Nanobody variants against a Clostridiaceae ribose 5-phosphate isomerase

The starting design is a 125-residue nanobody that sits on a mostly helical surface of ribose 5-phosphate isomerase from Clostridiaceae. All structures and binding effects described here are computed, and none is measured.

Target sequence, possibly one domain of the protein: MKRYFNDKEKVYSKIINMLCKYQGLSKKELLSILKDESCRYLFFLLVNKYECYDLDILKRDFPSVNKNNMKNNIKKAKEKLLLNKHIRDMYFEAEEVIDRAK

Starting design: QVQLQESGGGLVQAGGSLRLSCTTSGFEFELYWMSWFRQAPGEEREFVGEISRRGSNTRYADSVKGRFTISRDNAKNTFYLQMNSLKTEDTAVYYCARKLLLAGLSTDPRFYSPWGQGTQVTVSS

Predicted structure:
């Protein structure tokens, strides 16, 4: 029985639901926005922070994610945070939205 | 209901100044970056500038840098566009918009929702 996998899936769904709720978006609309590379990397970093960055979970919404690119996606996201204050500000704003839902 | 309403548009002579306001309601204004766009007839909406949640960070299109300034008053749920040294090419309908979370450096209109109804700015020579 994979209790912590179920916990990861629940946390992932909560992140999706909160991002949709705060922005008045459907999940389909949110996923469309996340096709943008910059937005997607920030989303992956957020998912990673809350410990639900998992191939089986992400692959359902992001078919291009695979075992070979999982680590590089996070590396690129962290590099973007280091290089750009606007990206850092936006990432921490999203964390704040999710943390408020706790 | 989330609402954005621009005001302050009008007719102004080239070289003049104008100040636009965007008043918002129905969401936690202080959590979001806010942006100004403009649209001339037959053109796509063009990014003008944006301001961070607390006003500490601003970004502008090259065509308006040094002439336009964005500010915000979170107590009034309002942000502003001060337009100085206006040129005839600044003539457009000006829109305010809320930037979606995680939009990054994108200036694509798809990453902004909702939008105001727009206010006309006309700069005569």
């Amino acid at each position: 029985m994979k209790r912590y996998f179920n916990d990861k899936e629940k946390v992932y769904s909560k992140i999706i639901n909160m991002l949709c709720k705060y922005q008045g978006l459907s999940k389909k609309e949110l996923l469309s926005i996340l096709k943008d590379e910059s937005c997607r990397y920030l989303f992956f970093l957020l998912v990673n922070k809350y410990e639900c960055y998992d191939l089986d979970i992400l692959k359902r919404d992001f078919p291009s994610v695979n075992k070979n690119n999982m680590k590089n996606n996070i590396k690129k996201a962290k590099e973007k945070l280091l290089l750009n204050k606007h990206i850092r500000d936006m990432y921490f704003e999203a964390e704040e939205v999710i943390d408020r839902a706790k | 209901q989330v609402q954005l309403q621009e005001s302050g548009g009008g007719l102004v002579q080239a070289g003049g100044s104008l100040r636009l306001s965007c008043t918002t309601s129905g969401f936690e204004f202080e959590l979001y970056w806010m942006s100004w766009f403009r649209q001339a007839p037959g053109e796509e909406r063009e990014f003008v500038g944006e301001i961070s949640r607390r006003g500490s960070n601003t970004r502008y299109a090259d065509s308006v840098k040094g002439r336009f300034t964005i500010s915000r008053d979170n107590a009034k749920n309002t942000f502003y566009l001060q337009m100085n040294s206006l040129k005839t090419e600044d003539t457009a309908v000006y829109y305010c918009a809320r930037k979606l979370l995680l939009a990054g450096l994108s200036t694509d209109p798809r990453f902004y929702s909702p939008w105001g109804q727009g206010t006309q700015v006309t700069v005569s020579s």

Numbering runs sequentially along each chain and follows no antibody scheme. The binder's CDR3 loop supplies most of the nonpolar contact. Leu100 and Leu101 lie against target Gln23, Leu102 reaches target Leu19, Leu42, Phe43 and Ala94, and Phe111 covers target Ile33, Asp36 and Cys39. In CDR1, Tyr32 hydrogen-bonds to the backbone of target Tyr22. Its neighbour Trp33, with Arg53 and Asn57 of CDR2, faces a more polar stretch that includes target His86, Asp89, Glu93 and Glu96.

Each candidate is made from, and compared with, the working design, meaning the best so far.

1. The predicted grip of the N57Y and L101N variant on the target loosens. Asn57 normally hydrogen-bonds to target His86 and Asp89, while Leu101 rests against target Gln23 and Val97. The candidate cannot be placed reliably, so either the added bulk or the lost nonpolar surface could be responsible. The starting design is kept.

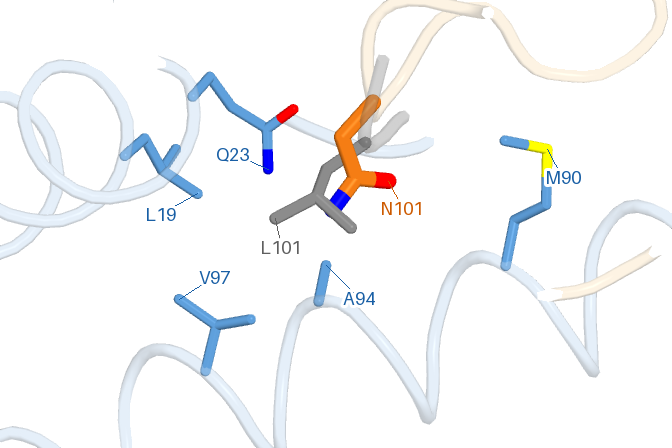
L101N is shown near target Gln23 and Val97, with the old side chain gray, the new one orange and target residues blue. Each close-up shows one of several predicted models, with close polar atoms joined by dashes; the text follows the consensus of the predictions, so the two can differ.

2. Predicted affinity for the N57S and S106K variant goes up. Ser57 keeps the hydrogen bond to target His86 but here lacks the one to Asp89. Where Ser106 has no steady partner, Lys106 forms a salt bridge with target Asp36. That charge pairing plausibly helps, though neither change is tested alone. Both enter the working design.

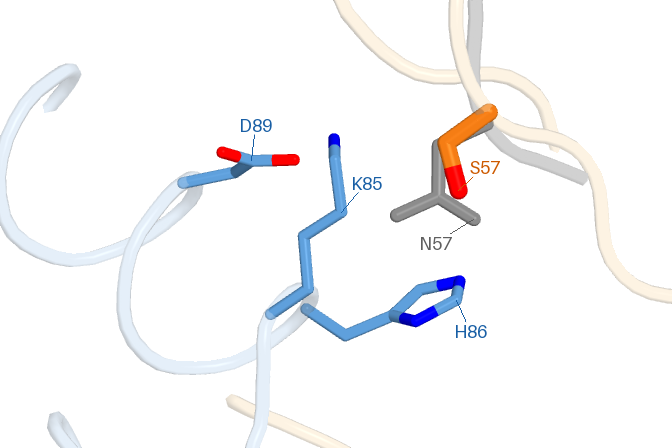
N57S is shown beside target Lys85, His86 and Asp89.

3. What W33H and R53N produce is tighter predicted binding. Like Trp33, His33 touches target His86 and Met90 and hydrogen-bonds to Glu93, but it adds hydrogen bonding to His86 and packing against Asp89 and Glu93. Asn53 stays against target Glu93 and gives up arginine's salt bridge to Glu96. Nearby, binder Glu50 and Ser52 gain hydrogen bonds to the target. A smaller, more polar ring may suit this helix, but the credit belongs to the pair, and both are carried forward.

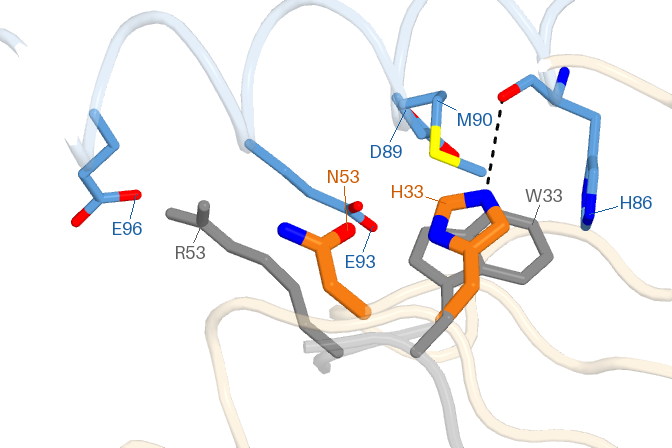
W33H and R53N are shown with target His86, Asp89, Met90, Glu93 and Glu96.

4. The R110F variant is predicted to bind the target far worse. Arg110 only grazes target Ser32 and Ile33, whereas Phe110 lies against target Asn84, His86 and Ile87, with the nanobody sitting differently. The new ring may favor an arrangement that serves the other loops poorly. Arg110 stays.

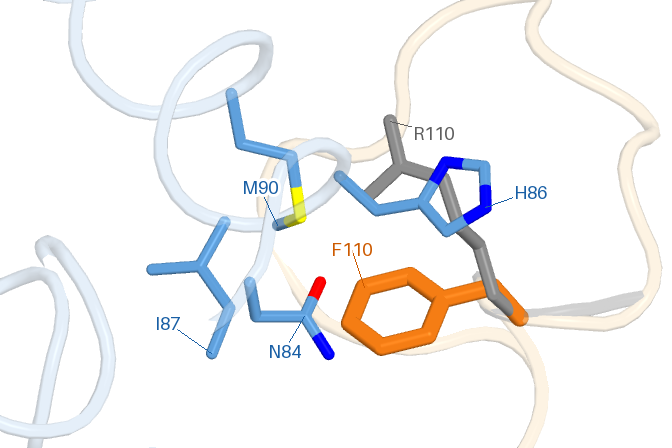
R110F is shown near target Asn84, His86 and Ile87, with the old binder laid onto the new pose.

5. The modelled grip of the R98P and L100W variant loosens greatly. Pro98 loses arginine's faint contact with target Tyr22 and Gln23. Trp100 keeps leucine's contact with target Ile33 but trades Gln23 for Leu25. Proline could distort the base of CDR3, or tryptophan could be too large to sit as leucine does. Neither is kept.

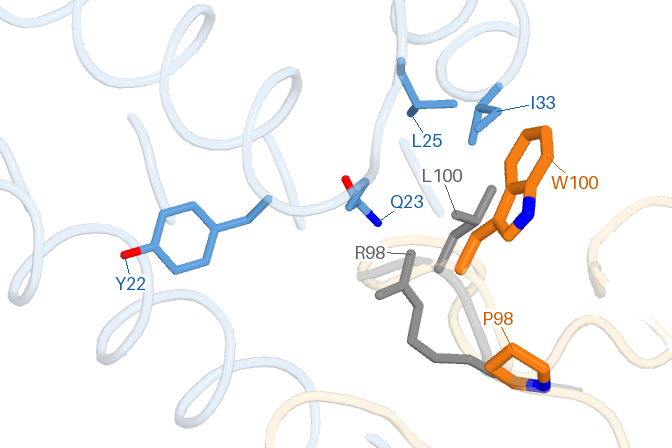
L100W and R98P are shown with target Tyr22, Gln23, Leu25 and Ile33.

6. Predicted affinity for the H33N and L101N variant goes down sharply. The changes replace both the ring that engages target His86 and Glu93 and the leucine against target Gln23 and Val97. With no dependable structure for the candidate, the loss cannot be traced to particular contacts. The working design stands.

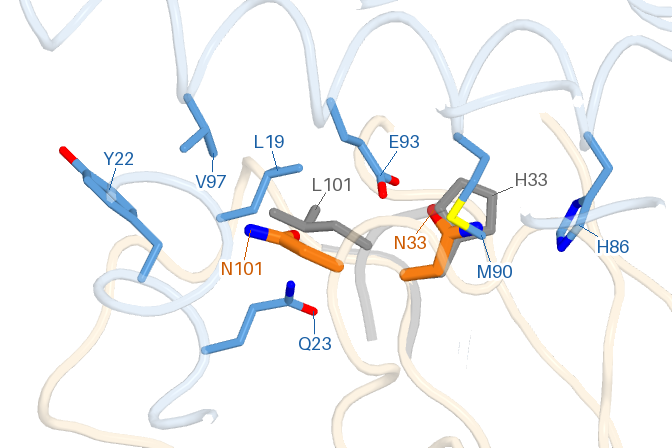
L101N and H33N, laid onto the earlier design's pose, are shown with target Gln23, His86, Glu93 and Val97.

7. What Y32F produces is much tighter predicted binding. Removing the hydroxyl ends the hydrogen bond to the backbone of target Tyr22, and the ring now rests on target Gln23. Binder Glu28 exchanges its salt bridge to target Arg100 for packing against Tyr22. One inference is that the hydroxyl's bond does not repay the cost of shedding water, though the contacts hardly explain so large a gain. Phe32 joins the working design.

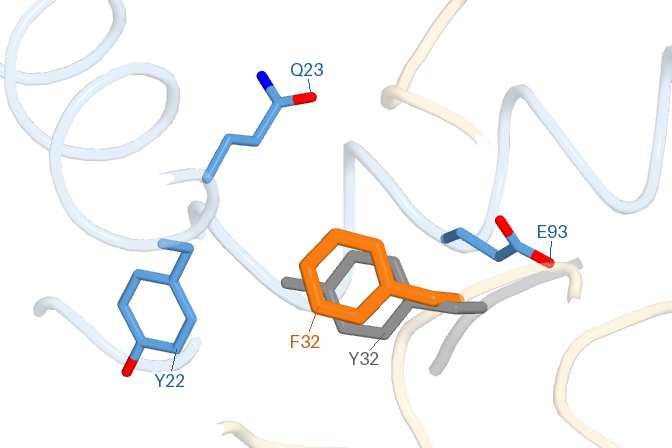
Y32F is shown beside target Tyr22, Gln23 and Glu93.

8. The H33W and S56T variant is expected to bind the target worse. Trp33 lacks histidine's hydrogen bond to target His86. Thr56 loses serine's bond to target Asp89 and only brushes Lys85, while binder Ser52 also lets go of that aspartate. The larger side chains seem to disturb a close polar network, and both are dropped.

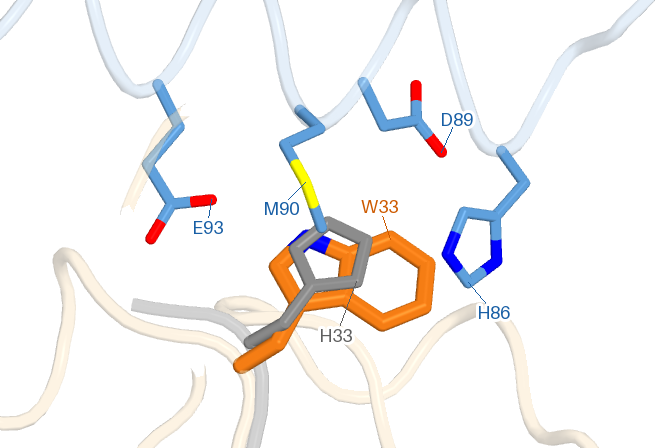
H33W is shown with target His86, Asp89, Met90 and Glu93.

9. The computed grip of the L100G variant loosens greatly. Leu100 packs against target Gln23 and Ile33, whereas glycine makes almost no contact. Binder Glu28, Leu31 and Phe32 also lose packing around target Tyr22 and Gln23. This single change suggests that the leucine both fills space and helps seat CDR1, and Leu100 stays.

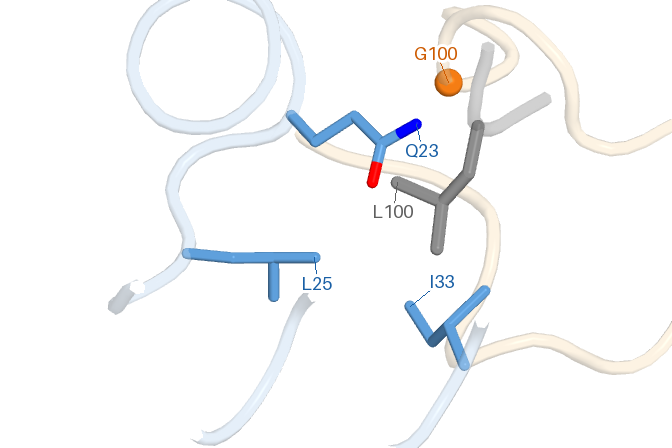
L100G is shown near target Gln23, Leu25 and Ile33.

10. Predicted affinity for the F32I variant goes down steeply. Ile32 loses the ring's contact with target Gln23 and finds no steady replacement, and binder His33 loses part of its hold on target Glu93. Nonpolar character alone appears insufficient here, and a flat ring probably fits better than a branched chain. Phe32 is retained.

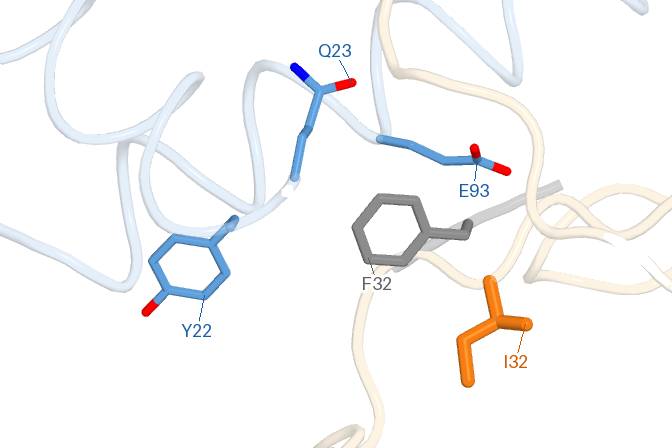
F32I is shown with target Tyr22, Gln23 and Glu93.

11. What E50Q and L101H produce is much weaker predicted binding. In the working design, Glu50 hydrogen-bonds to target His86 and Leu101 lies against target Gln23, Glu93 and Val97. Losing a charge or introducing a polar ring could each hurt, but the candidate's placement is too uncertain to tell. Both are discarded.

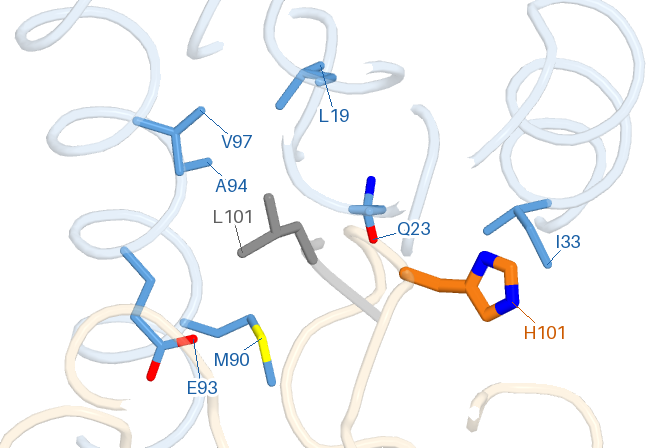
L101H, laid onto the earlier design's pose, is shown among target Gln23, Glu93, Ala94 and Val97.

12. The H33W and F111Y variant is predicted to bind the target worse. Trp33 again lacks the hydrogen bond to target His86, and binder Glu50 and Ser52 lose their own bonds to the target. Tyr111 keeps target Ile33 and Cys39 but loses Asp36. This agrees with candidate 8 in suggesting a preference for histidine, without isolating it. Neither change is kept.

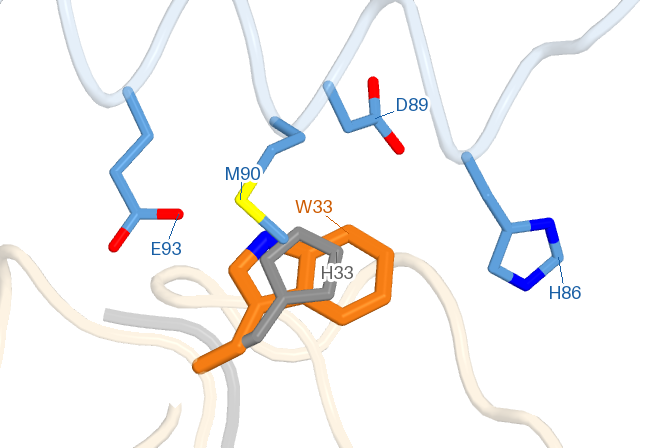
H33W is shown against target His86, Asp89, Met90 and Glu93.

13. The modelled grip of the L102Y and G104F variant loosens greatly. Leu102 normally nestles against target Leu42, Phe43 and Ala94, and Gly104 skims target Leu42 and Met90. There may be no room for added rings, although no trustworthy structure emerges to confirm crowding. The working design is unchanged.

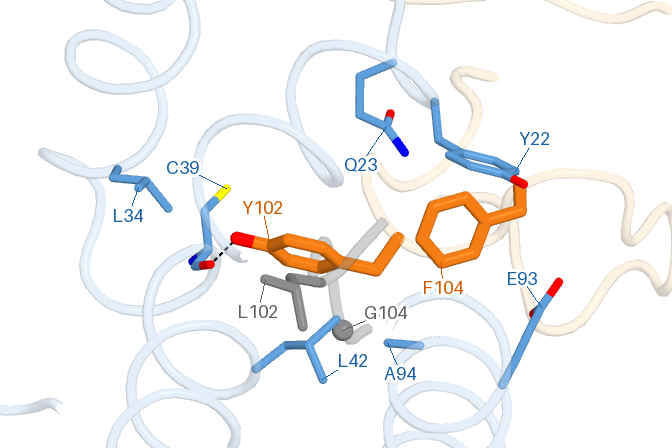
L102Y and G104F are shown with target Gln23, Cys39, Leu42 and Ala94.

14. Predicted affinity for the N53R and L101F variant goes down sharply. Arg53 regains the salt bridge to target Glu96, and Phe101 reaches target Leu19 and Tyr22 while leaving Glu93. However, binder Phe32 comes away from target Gln23, and binder His33 loses its bond to target His86. The new contacts apparently come at CDR1's expense, and neither change is kept.

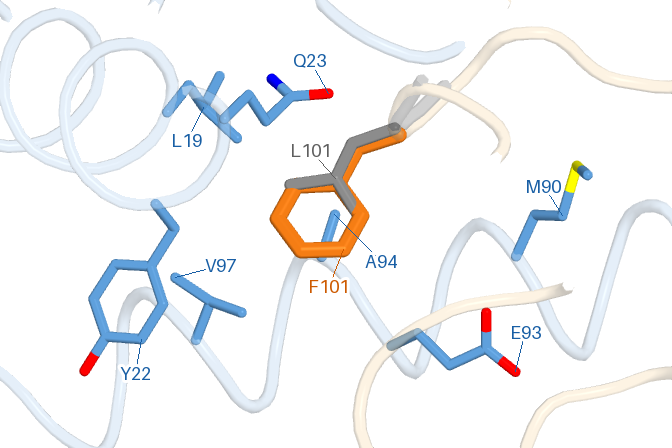
L101F is shown among target Leu19, Tyr22, Gln23 and Val97.

15. What S56G and F111N produce is far weaker computed binding. Glycine removes the hydroxyl that bonds to target Asp89, and asparagine replaces the ring covering target Ile33, Asp36 and Cys39. Either loss could matter, but how this candidate sits remains unresolved. Both changes are set aside.

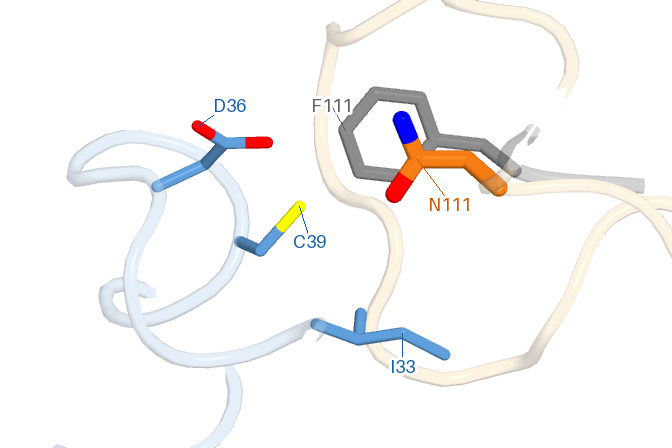
F111N is shown beside target Ile33, Asp36 and Cys39.

16. The A103M variant is expected to bind the target much worse. Ala103 lightly touches target Cys39 and Met90, whereas Met103 extends to target Ile33. Despite some gains elsewhere, binder Leu101 loses packing against target Glu93, and binder Lys106 against target Asp36. A small residue here may let the rest of CDR3 settle. Alanine stays.

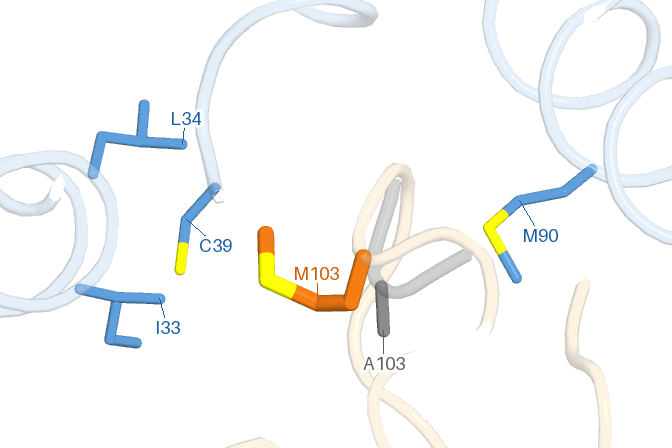
A103M is shown with target Ile33, Leu34, Cys39 and Met90.

17. The predicted grip of the T58A and L101I variant loosens. Binder position 58 only brushes target His86 in either form. Ile101 keeps the backbone hydrogen bond to target Gln23 but trades Val97 for Ala94, and binder His33 loses its bond to target His86. Side-chain shape at 101 may therefore matter, though T58A could contribute. Neither is carried forward.

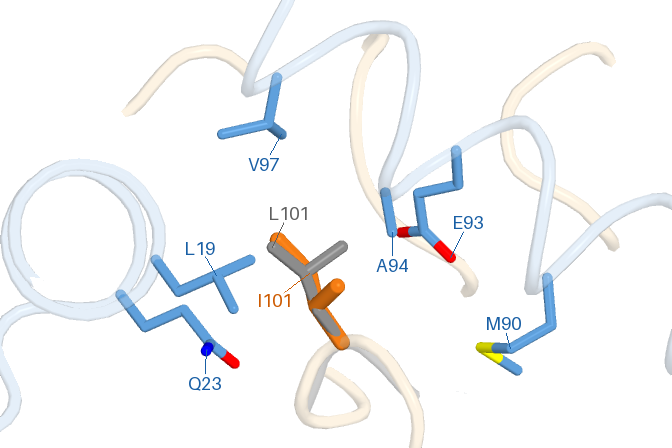
L101I is shown among target Gln23, Glu93, Ala94 and Val97.

18. Predicted affinity for the L31I and L102N variant goes down steeply. Ile31 keeps target Tyr22 but exchanges Glu96 and Arg100 for Val97. Asn102 leaves target Leu42, Phe43 and Ala94 to hydrogen-bond with Gln23 and touch Leu34, while binder His33 loses hydrogen bonding. An amide probably suits that nonpolar patch poorly, though the changes are not separated. Both are dropped.

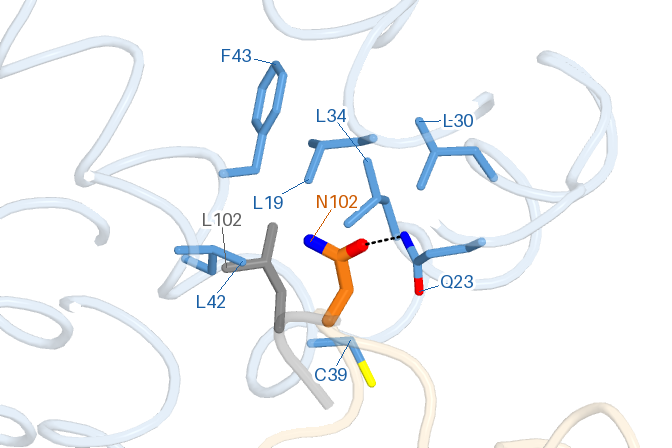
L102N is shown with target Gln23, Leu34, Leu42 and Phe43.

The best design overall is candidate 7, which carries Y32F, W33H, R53N, N57S and S106K. Its interface is modelled with confidence, and it is predicted to bind far better than the start.

Final design: QVQLQESGGGLVQAGGSLRLSCTTSGFEFELFHMSWFRQAPGEEREFVGEISNRGSSTRYADSVKGRFTISRDNAKNTFYLQMNSLKTEDTAVYYCARKLLLAGLKTDPRFYSPWGQGTQVTVSS

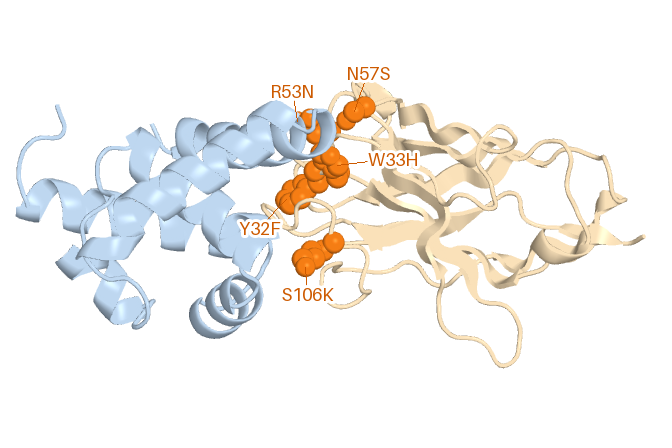
The whole final complex is shown with the target pale blue, the binder pale orange and the side chains that differ from the start as orange spheres.

Against this target, the predictions favor a closely fitted nonpolar CDR3. Leu100 and Leu101 lie around target Gln23, Leu102 meets target Leu42, Phe43 and Ala94, and Phe111 covers target Ile33 and Cys39. Single changes give the clearest support for a ring without a hydroxyl at binder position 32, leucine at 100, a small residue at 103 and arginine over phenylalanine at 110.

Along target His86, Asp89 and Glu93, the predictions favor compact polar side chains, namely binder His33, Asn53, Ser56 and Ser57. They also favor Lys106 opposite target Asp36. These preferences, like those at 101, 102 and 111, rest on paired changes and are less certain individually. The predictions advise against polar or bulkier replacements for the CDR3 leucines at 100 to 102, against added bulk at 103 and 104, and against new contacts that cost the hydrogen bonds around binder His33.